Biochemist: How does a binder grip a patch of loops crowded with aspartates and glutamates, whose charges are already comfortable in water? That is the problem on this helix-turn-helix domain-containing protein from Haloarcula.

The target is MTDSDDDDPLKSLEIDRNQYDRKRMAKALEELVAIDNETGDPIILDSFQELDSRRQISALLLAKRAAHALEHIEEDEVGMKSSEIAERTNVAGSTVRRYASDKLSFISNDNGIDGYYIPRTKIGQAVDFITAAKDQ

Our starting minibinder is SLLARLTFGLIAREIDAFLERVLRGEVTDREFDDFKKRTGVEARRARKRFRASPDERVRELADRLFAEAYAELLEVKKIFEELQRLRNQ

Computed backbone of the complex, before any changes:
């Protein structure tokens, strides 16, 4: 009898990180942003307009991450330029740049991806930020 | 399979033809963005089609051919950006 106790109490803590992130993204974006199943483009839903500007920016960029997880776009396509964000949110481009650079620590802008994007490691922070408004 | 190679071969020919237009200076930023987006959709659609095959070798081939096509798109993007930079001095 080499192994009489296979039940490790720590296994209850194990999760599938990919499925966990997918479930959280889906819940955060529910009624806010849908994803075109052909192109991966974000589709604005009715409740989106009720969000403040910072959460609108965050929801659009989180939707790009969801589209990537669904394989509608590639990793280099998860960003949005400030002009593109401004068109979809009706927030002035200068305000988009200020918020994305100064106020939203989970948003980056670097050489590898065109525009502003949420790094994979910061998806949880974006989810938390968006859902804080919904939980109110 | 032969069908997957033919399908991705047509996509590669589209990319090659577009590169020739890029090299001749005939492509605007908007035209480039539109081409990359549409061609990406075509390539992903082709990959999805052949990933549905019951034959694992066909599924693996689809992933490889997609990666090759998308790498070519990214190379054309680099060339386009360099040419735009040179034109702007």
């Amino acid at each position: 009898m080499t192994d009489s106790d296979d039940d490790d109490p720590l296994k209850s803590l194990e999760i599938d990180r990919n499925q966990y992130d997918r479930k959280r993204m889906a819940k955060a974006l529910e009624e806010l942003v849908a994803i075109d199943n052909e192109t991966g483009d974000p589709i604005i839903l009715d409740s989106f307009q009720e969000l403040d500007s910072r959460r609108q920016i965050s929801a659009l960029l989180l939707a790009k991450r969801a589209a990537h997880a669904l394989e509608h776009i590639e990793e280099d396509e998860v960003g949005m330029k400030s002009s593109e964000i401004a068109e979809r949110t009706n927030v002035a481009g200068s305000t988009v740049r200020r918020y994305a650079s100064d106020k939203l620590s989970f948003i980056s802008n670097d050489n590898g991806i065109d525009g502003y994007y949420i790094p994979r490691t910061k998806i949880g922070q974006a989810v938390d930020f968006i859902t804080a408004a919904k939980d109110q | 399979s032969l069908l997957a190679r033919l399908t991705f071969g047509l996509i590669a020919r589209e990319i090659d033809a577009f590169l020739e237009r890029v090299l001749r200076g005939e492509v605007t930023d908007r035209e480039f963005d539109d081409f990359k987006k549409r061609t990406g959709v075509e390539a992903r659609r082709a990959r999805k089609r052949f990933r549905a095959s019951p034959d694992e070798r066909v599924r693996e081939l689809a992933d490889r051919l997609f990666a090759e096509a998308y790498a070519e798109l990214l190379e054309v993007k680099k060339i386009f950006e360099e040419l735009q930079r040179l034109r702007n001095q």

Structural biologist: It offers charged and aromatic side chains from its second and third helices. Nothing here is measured in a lab; structures and outcomes alike are computed.

Biochemist: Take the binder's Lys37 to Val, Arg47 to Glu and Arg51 to Leu together. What happens to affinity?

Structural biologist: Predicted affinity decreases. In helix 2, Lys37 and Arg51 normally form salt bridges with target Asp41 and Glu71, while Arg47 grazes Glu71 and Glu74. The mutant has no reliable placement. Removing three positive charges and adding a negative one probably suits this acidic surface poorly.

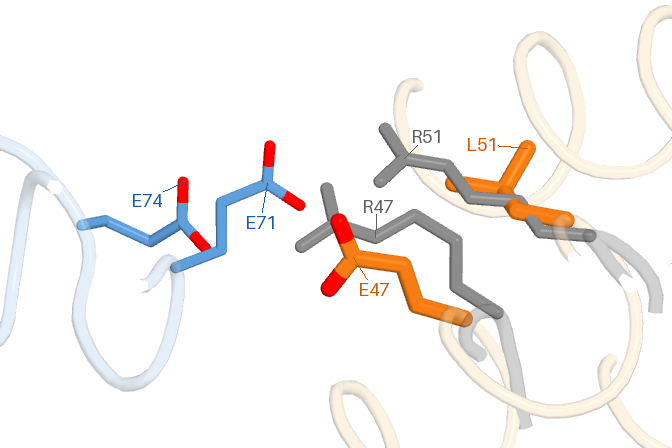
Arg47 to Glu and Arg51 to Leu, overlaid on the earlier pose, with old side chains gray, new ones orange, and target Glu71 and Glu74 blue. The close-ups each come from a single predicted structure, whose polar contacts are dashed; a bond that most other predictions lack is treated as absent in the text.

Biochemist: Does Arg44 to Ser make a better or worse binder?

Structural biologist: A worse one, by prediction. From helix 2, Arg44 lies against target His72, hydrogen-bonds to its backbone and pairs with Glu74 and Glu77. Serine presumably lacks the reach and charge, and no dependable pose emerges.

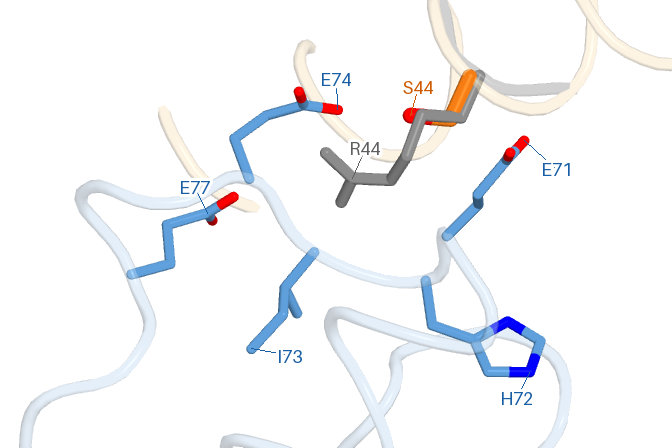
Arg44 to Ser on the earlier pose, near target His72, Glu74 and Glu77.

Biochemist: With Arg44 to Tyr, is it less sticky?

Structural biologist: Yes, less sticky in the model, with uncertain docking. A ring could in principle rest against target His72, but cannot replace the salt bridges.

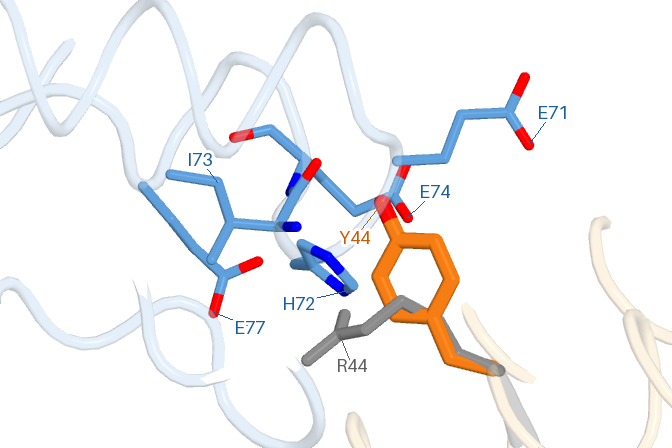
Arg44 to Tyr on the earlier pose, beside target His72, Glu74 and Glu77.

Biochemist: How does Tyr70 to His affect affinity?

Structural biologist: Computed affinity falls. Tyr70, in helix 3, rests on target Glu74 and Asp76 and hydrogen-bonds to Asp76 and Glu77. The mutant's position is unresolved; histidine may be too short to do both jobs.

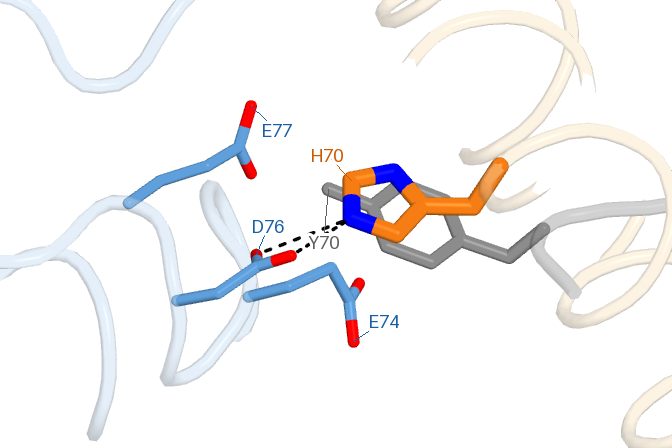
Tyr70 to His, with target Glu74, Asp76 and Glu77.

Biochemist: Is Arg44 to Lys with Leu74 to Val better or worse?

Structural biologist: Predicted worse, without a trustworthy pose. Lysine keeps the charge but lacks arginine's flat, multiply hydrogen-bonding tip. That may matter, though shortening Leu74, which brushes target Asp76 from helix 3, could also contribute.

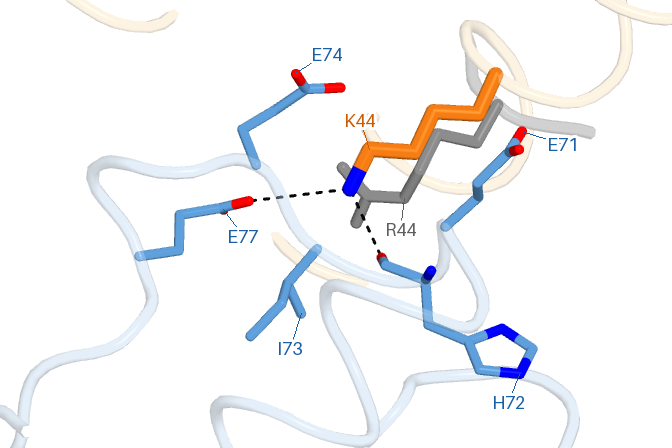
Arg44 to Lys, with target His72, Glu74 and Glu77.

Biochemist: Does Lys36 to Tyr change stickiness?

Structural biologist: It is expected to be less sticky, and its docking is unclear. Lys36, in helix 2, pairs with target Asp76, so the lost charge is a likely cause.

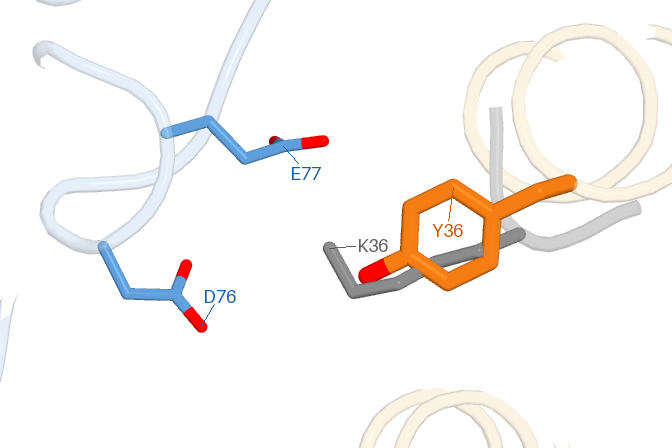
Lys36 to Tyr, near target Asp76 and Glu77.

Biochemist: What do Arg44 to His and Tyr70 to Met do to affinity?

Structural biologist: They lower predicted affinity, leaving no convincing arrangement. Both original residues engage target Glu74 and Glu77. Histidine is shorter than arginine and mostly neutral, and methionine has no hydroxyl, so either could be responsible.

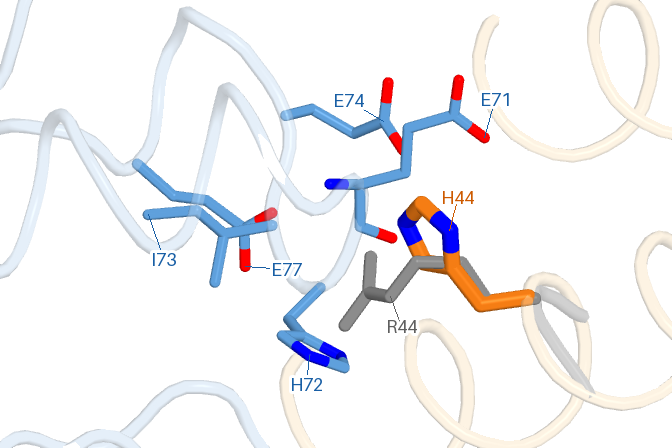
Arg44 to His on the earlier pose, with target His72, Glu74 and Glu77.

Biochemist: Better or worse with Ala46 to His?

Structural biologist: Better, the model says, so it becomes the current lead. Neither residue at this helix 2 position keeps in touch with the target, and neighboring Arg45 loses its salt bridge to target Glu38. The contacts don't explain the gain.

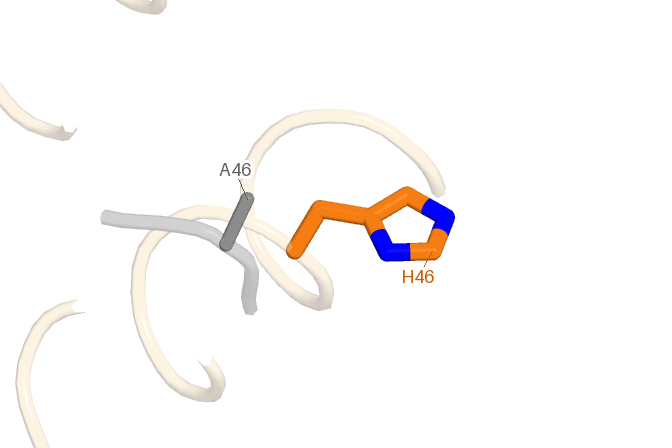
Ala46 to His, with no target residue close enough to draw.

Biochemist: Add Glu56 to Pro and Glu81 to Lys. Less sticky?

Structural biologist: No, predicted stickier, and both join the current lead. Both lie in helix 3, and neither new residue holds a target contact. However, Glu81 sat near target Asp114, so relieving that repulsion may help, though the replacements aren't separated. Binder Arg45 regains target Glu38, and binder Leu74 settles against Asp76.

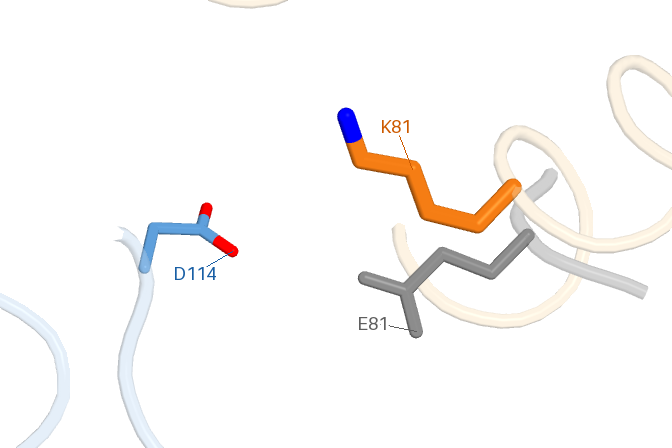
Glu81 to Lys, near target Asp114.

Biochemist: How does affinity respond to Lys37 to Thr, Arg45 to Ala and Phe66 to Leu?

Structural biologist: Predicted affinity drops sharply. The mutant gives up the charges that pair with target Asp41 and Glu38, plus the helix 3 ring lying on Glu74. With no reliable pose, I can't apportion the loss.

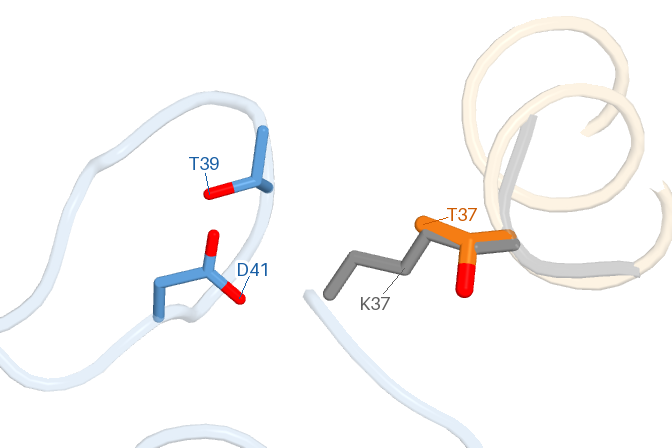
Lys37 to Thr on the earlier pose, by target Thr39 and Asp41.

Biochemist: Do Arg44 to Asn and Phe66 to Lys give a better binder?

Structural biologist: A far worse one, as modelled, despite new contacts. Lys66 pairs with target Glu74, Asn44 and Arg47 hydrogen-bond to Glu71's backbone, and Lys48 bonds to His72. But Arg44's network and Phe66's packing vanish, as do Tyr70's bond to Glu77 and Leu74's contact with Asp76. Complementary charge alone apparently cannot replace that fit.

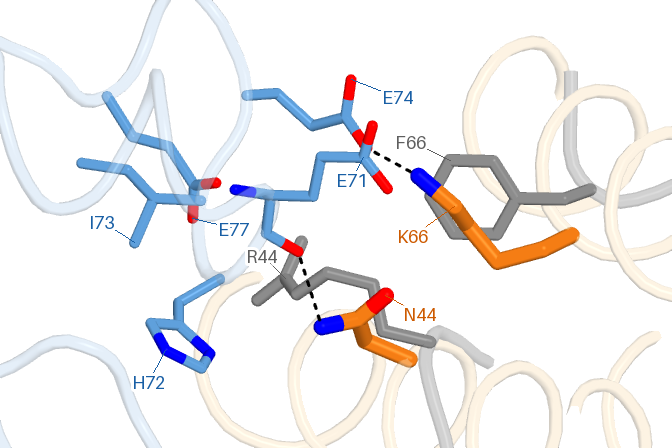
Arg44 to Asn and Phe66 to Lys, with target Glu71, His72 and Glu74.

Biochemist: Is it less sticky with Arg13 to Ala?

Structural biologist: No, it is computed to be stickier, and the current lead takes this replacement. This helix 1 position has no lasting target contact before or after, so the reason is unclear.

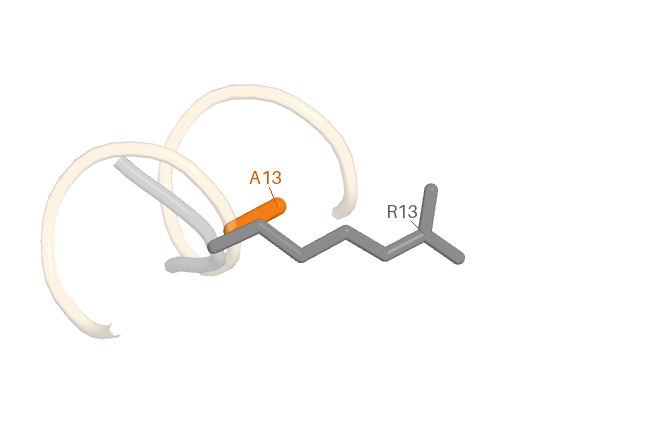
Arg13 to Ala, with no target residue near enough to show.

Biochemist: What is the effect on affinity of Arg44 to Tyr with Phe66 to Asn?

Structural biologist: A large predicted decrease, with no settled pose. Tyrosine at 44 was already unfavorable alone, and asparagine additionally removes the ring covering target Glu74.

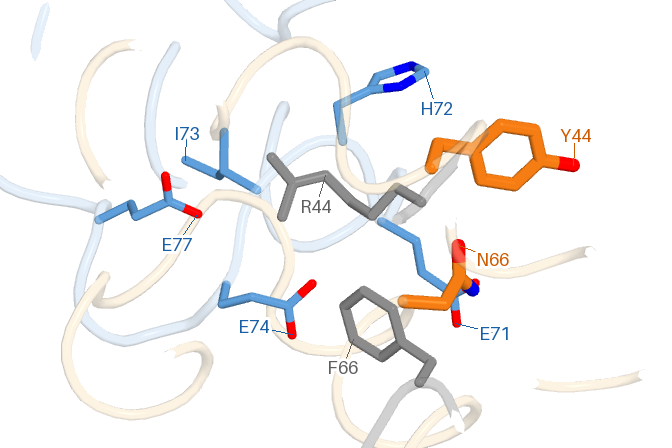
Arg44 to Tyr and Phe66 to Asn on the earlier pose, around target His72, Glu74 and Glu77.

Biochemist: Is Lys37 to Tyr better or worse?

Structural biologist: Neither; it is predicted to be comparable, and the current lead keeps lysine. Tyrosine trades the salt bridge to target Asp41 for a hydrogen bond and packing against Asp41 and Thr39, while binder Arg44 also meets Ile73. These seem to offset the lost charge.

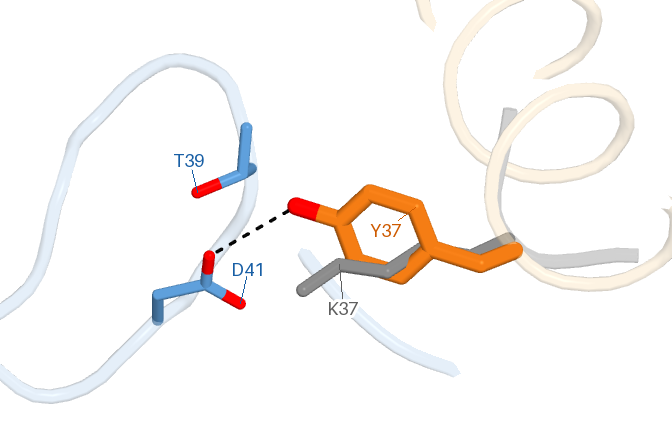
Lys37 to Tyr, with target Thr39 and Asp41.

Biochemist: Do Arg44 to Tyr and Arg47 to His alter stickiness?

Structural biologist: The model makes it much less sticky and cannot place it with confidence. Losing Arg44's salt bridges probably hurts again, and replacing Arg47 removes more positive charge near target Glu71 and Glu74.

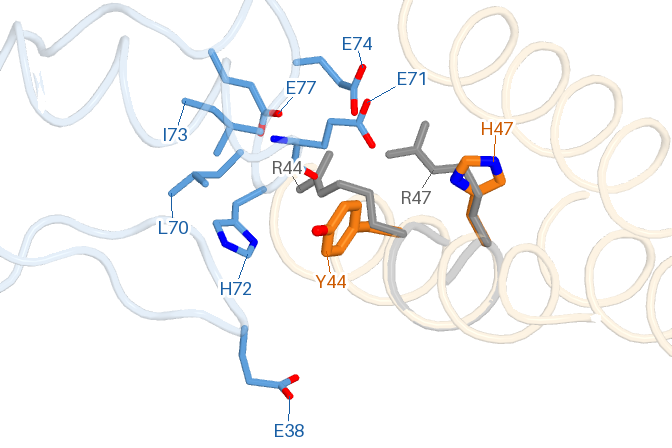
Arg44 to Tyr and Arg47 to His on the earlier pose, near target Glu71, His72, Glu74 and Glu77.

Biochemist: And affinity with Arg51 to Tyr?

Structural biologist: Expected affinity decreases. The salt bridge to target Glu71 goes, and this tyrosine, unlike the one at 37, finds no stable contact in exchange.

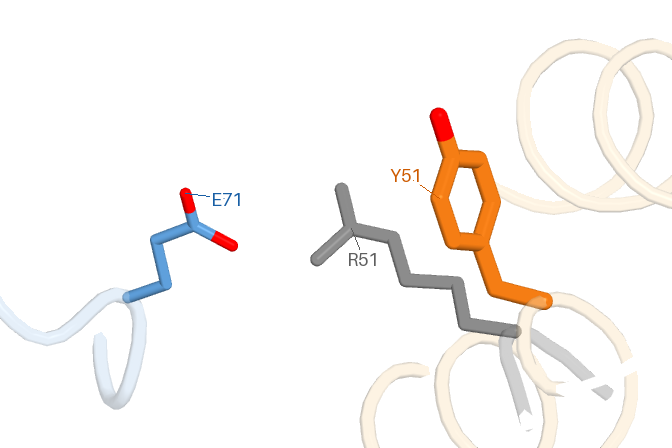
Arg51 to Tyr, near target Glu71.

Biochemist: Better or worse with Leu19 to Ala, Ala62 to Gly and Phe66 to Tyr?

Structural biologist: Predicted better, and all three are kept. Positions 19 and 62, in helices 1 and 3, have no persistent target contacts. Tyr66 still lies on target Glu74 and now hydrogen-bonds to it, a plausible but unisolated benefit. Binder Arg44 loses its salt bridge to Glu74, while Arg47 bonds to Glu71's backbone.

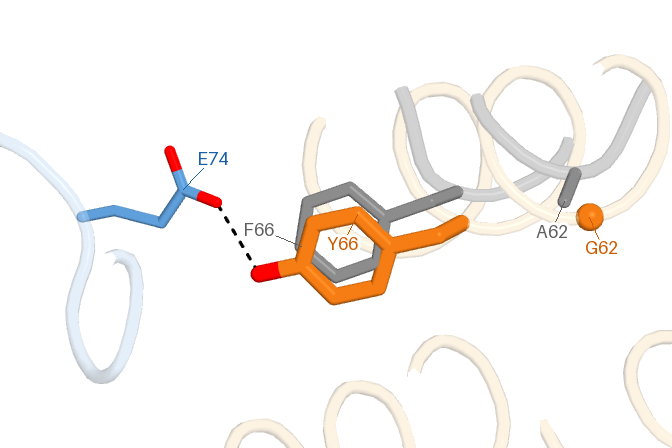
Phe66 to Tyr and Ala62 to Gly, with target Glu74.

Biochemist: Which design comes out best overall?

Structural biologist: That last mutant, with a confidently modelled interface and far better predicted binding than the start. It carries Ala13, Ala19, His46, Pro56, Gly62, Tyr66 and Lys81.

Its sequence is SLLARLTFGLIAAEIDAFAERVLRGEVTDREFDDFKKRTGVEARRHRKRFRASPDPRVRELGDRLYAEAYAELLEVKKIFKELQRLRNQ

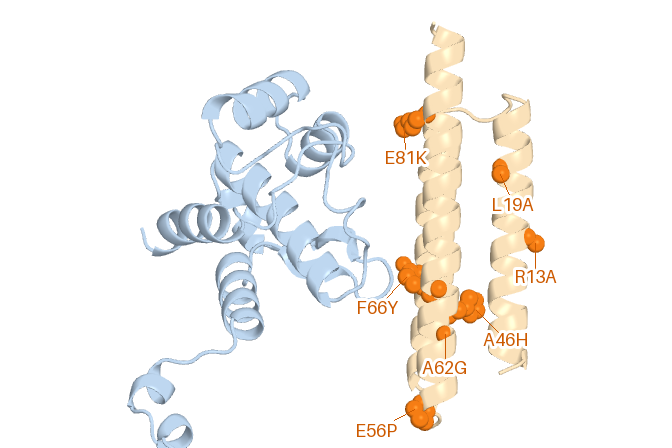
The final complex, target pale blue and binder pale orange, with side chains that differ from the start as orange spheres.

Biochemist: So what does this target want?

Structural biologist: The predictions favor arginine at binder position 44, against target His72 and Glu77, and tyrosines at 66 and 70, combining packing with hydrogen bonds across Glu74, Asp76 and Glu77. Around them, they favor positive side chains: Lys36 for Asp76, Arg51 for Glu71, and Lys37 for Asp41, although tyrosine serves comparably at 37.

The final model also has binder Arg47 bonded to Glu71's backbone, Val41 on Thr39, Leu74 on Asp76, Lys77 paired with Asp114, and Asp33 paired with the target's own Lys81. The predictions argue against replacing Arg44 or Tyr70 and, less directly, against losing the ring at 66 or facing the target's carboxylates with acidic side chains.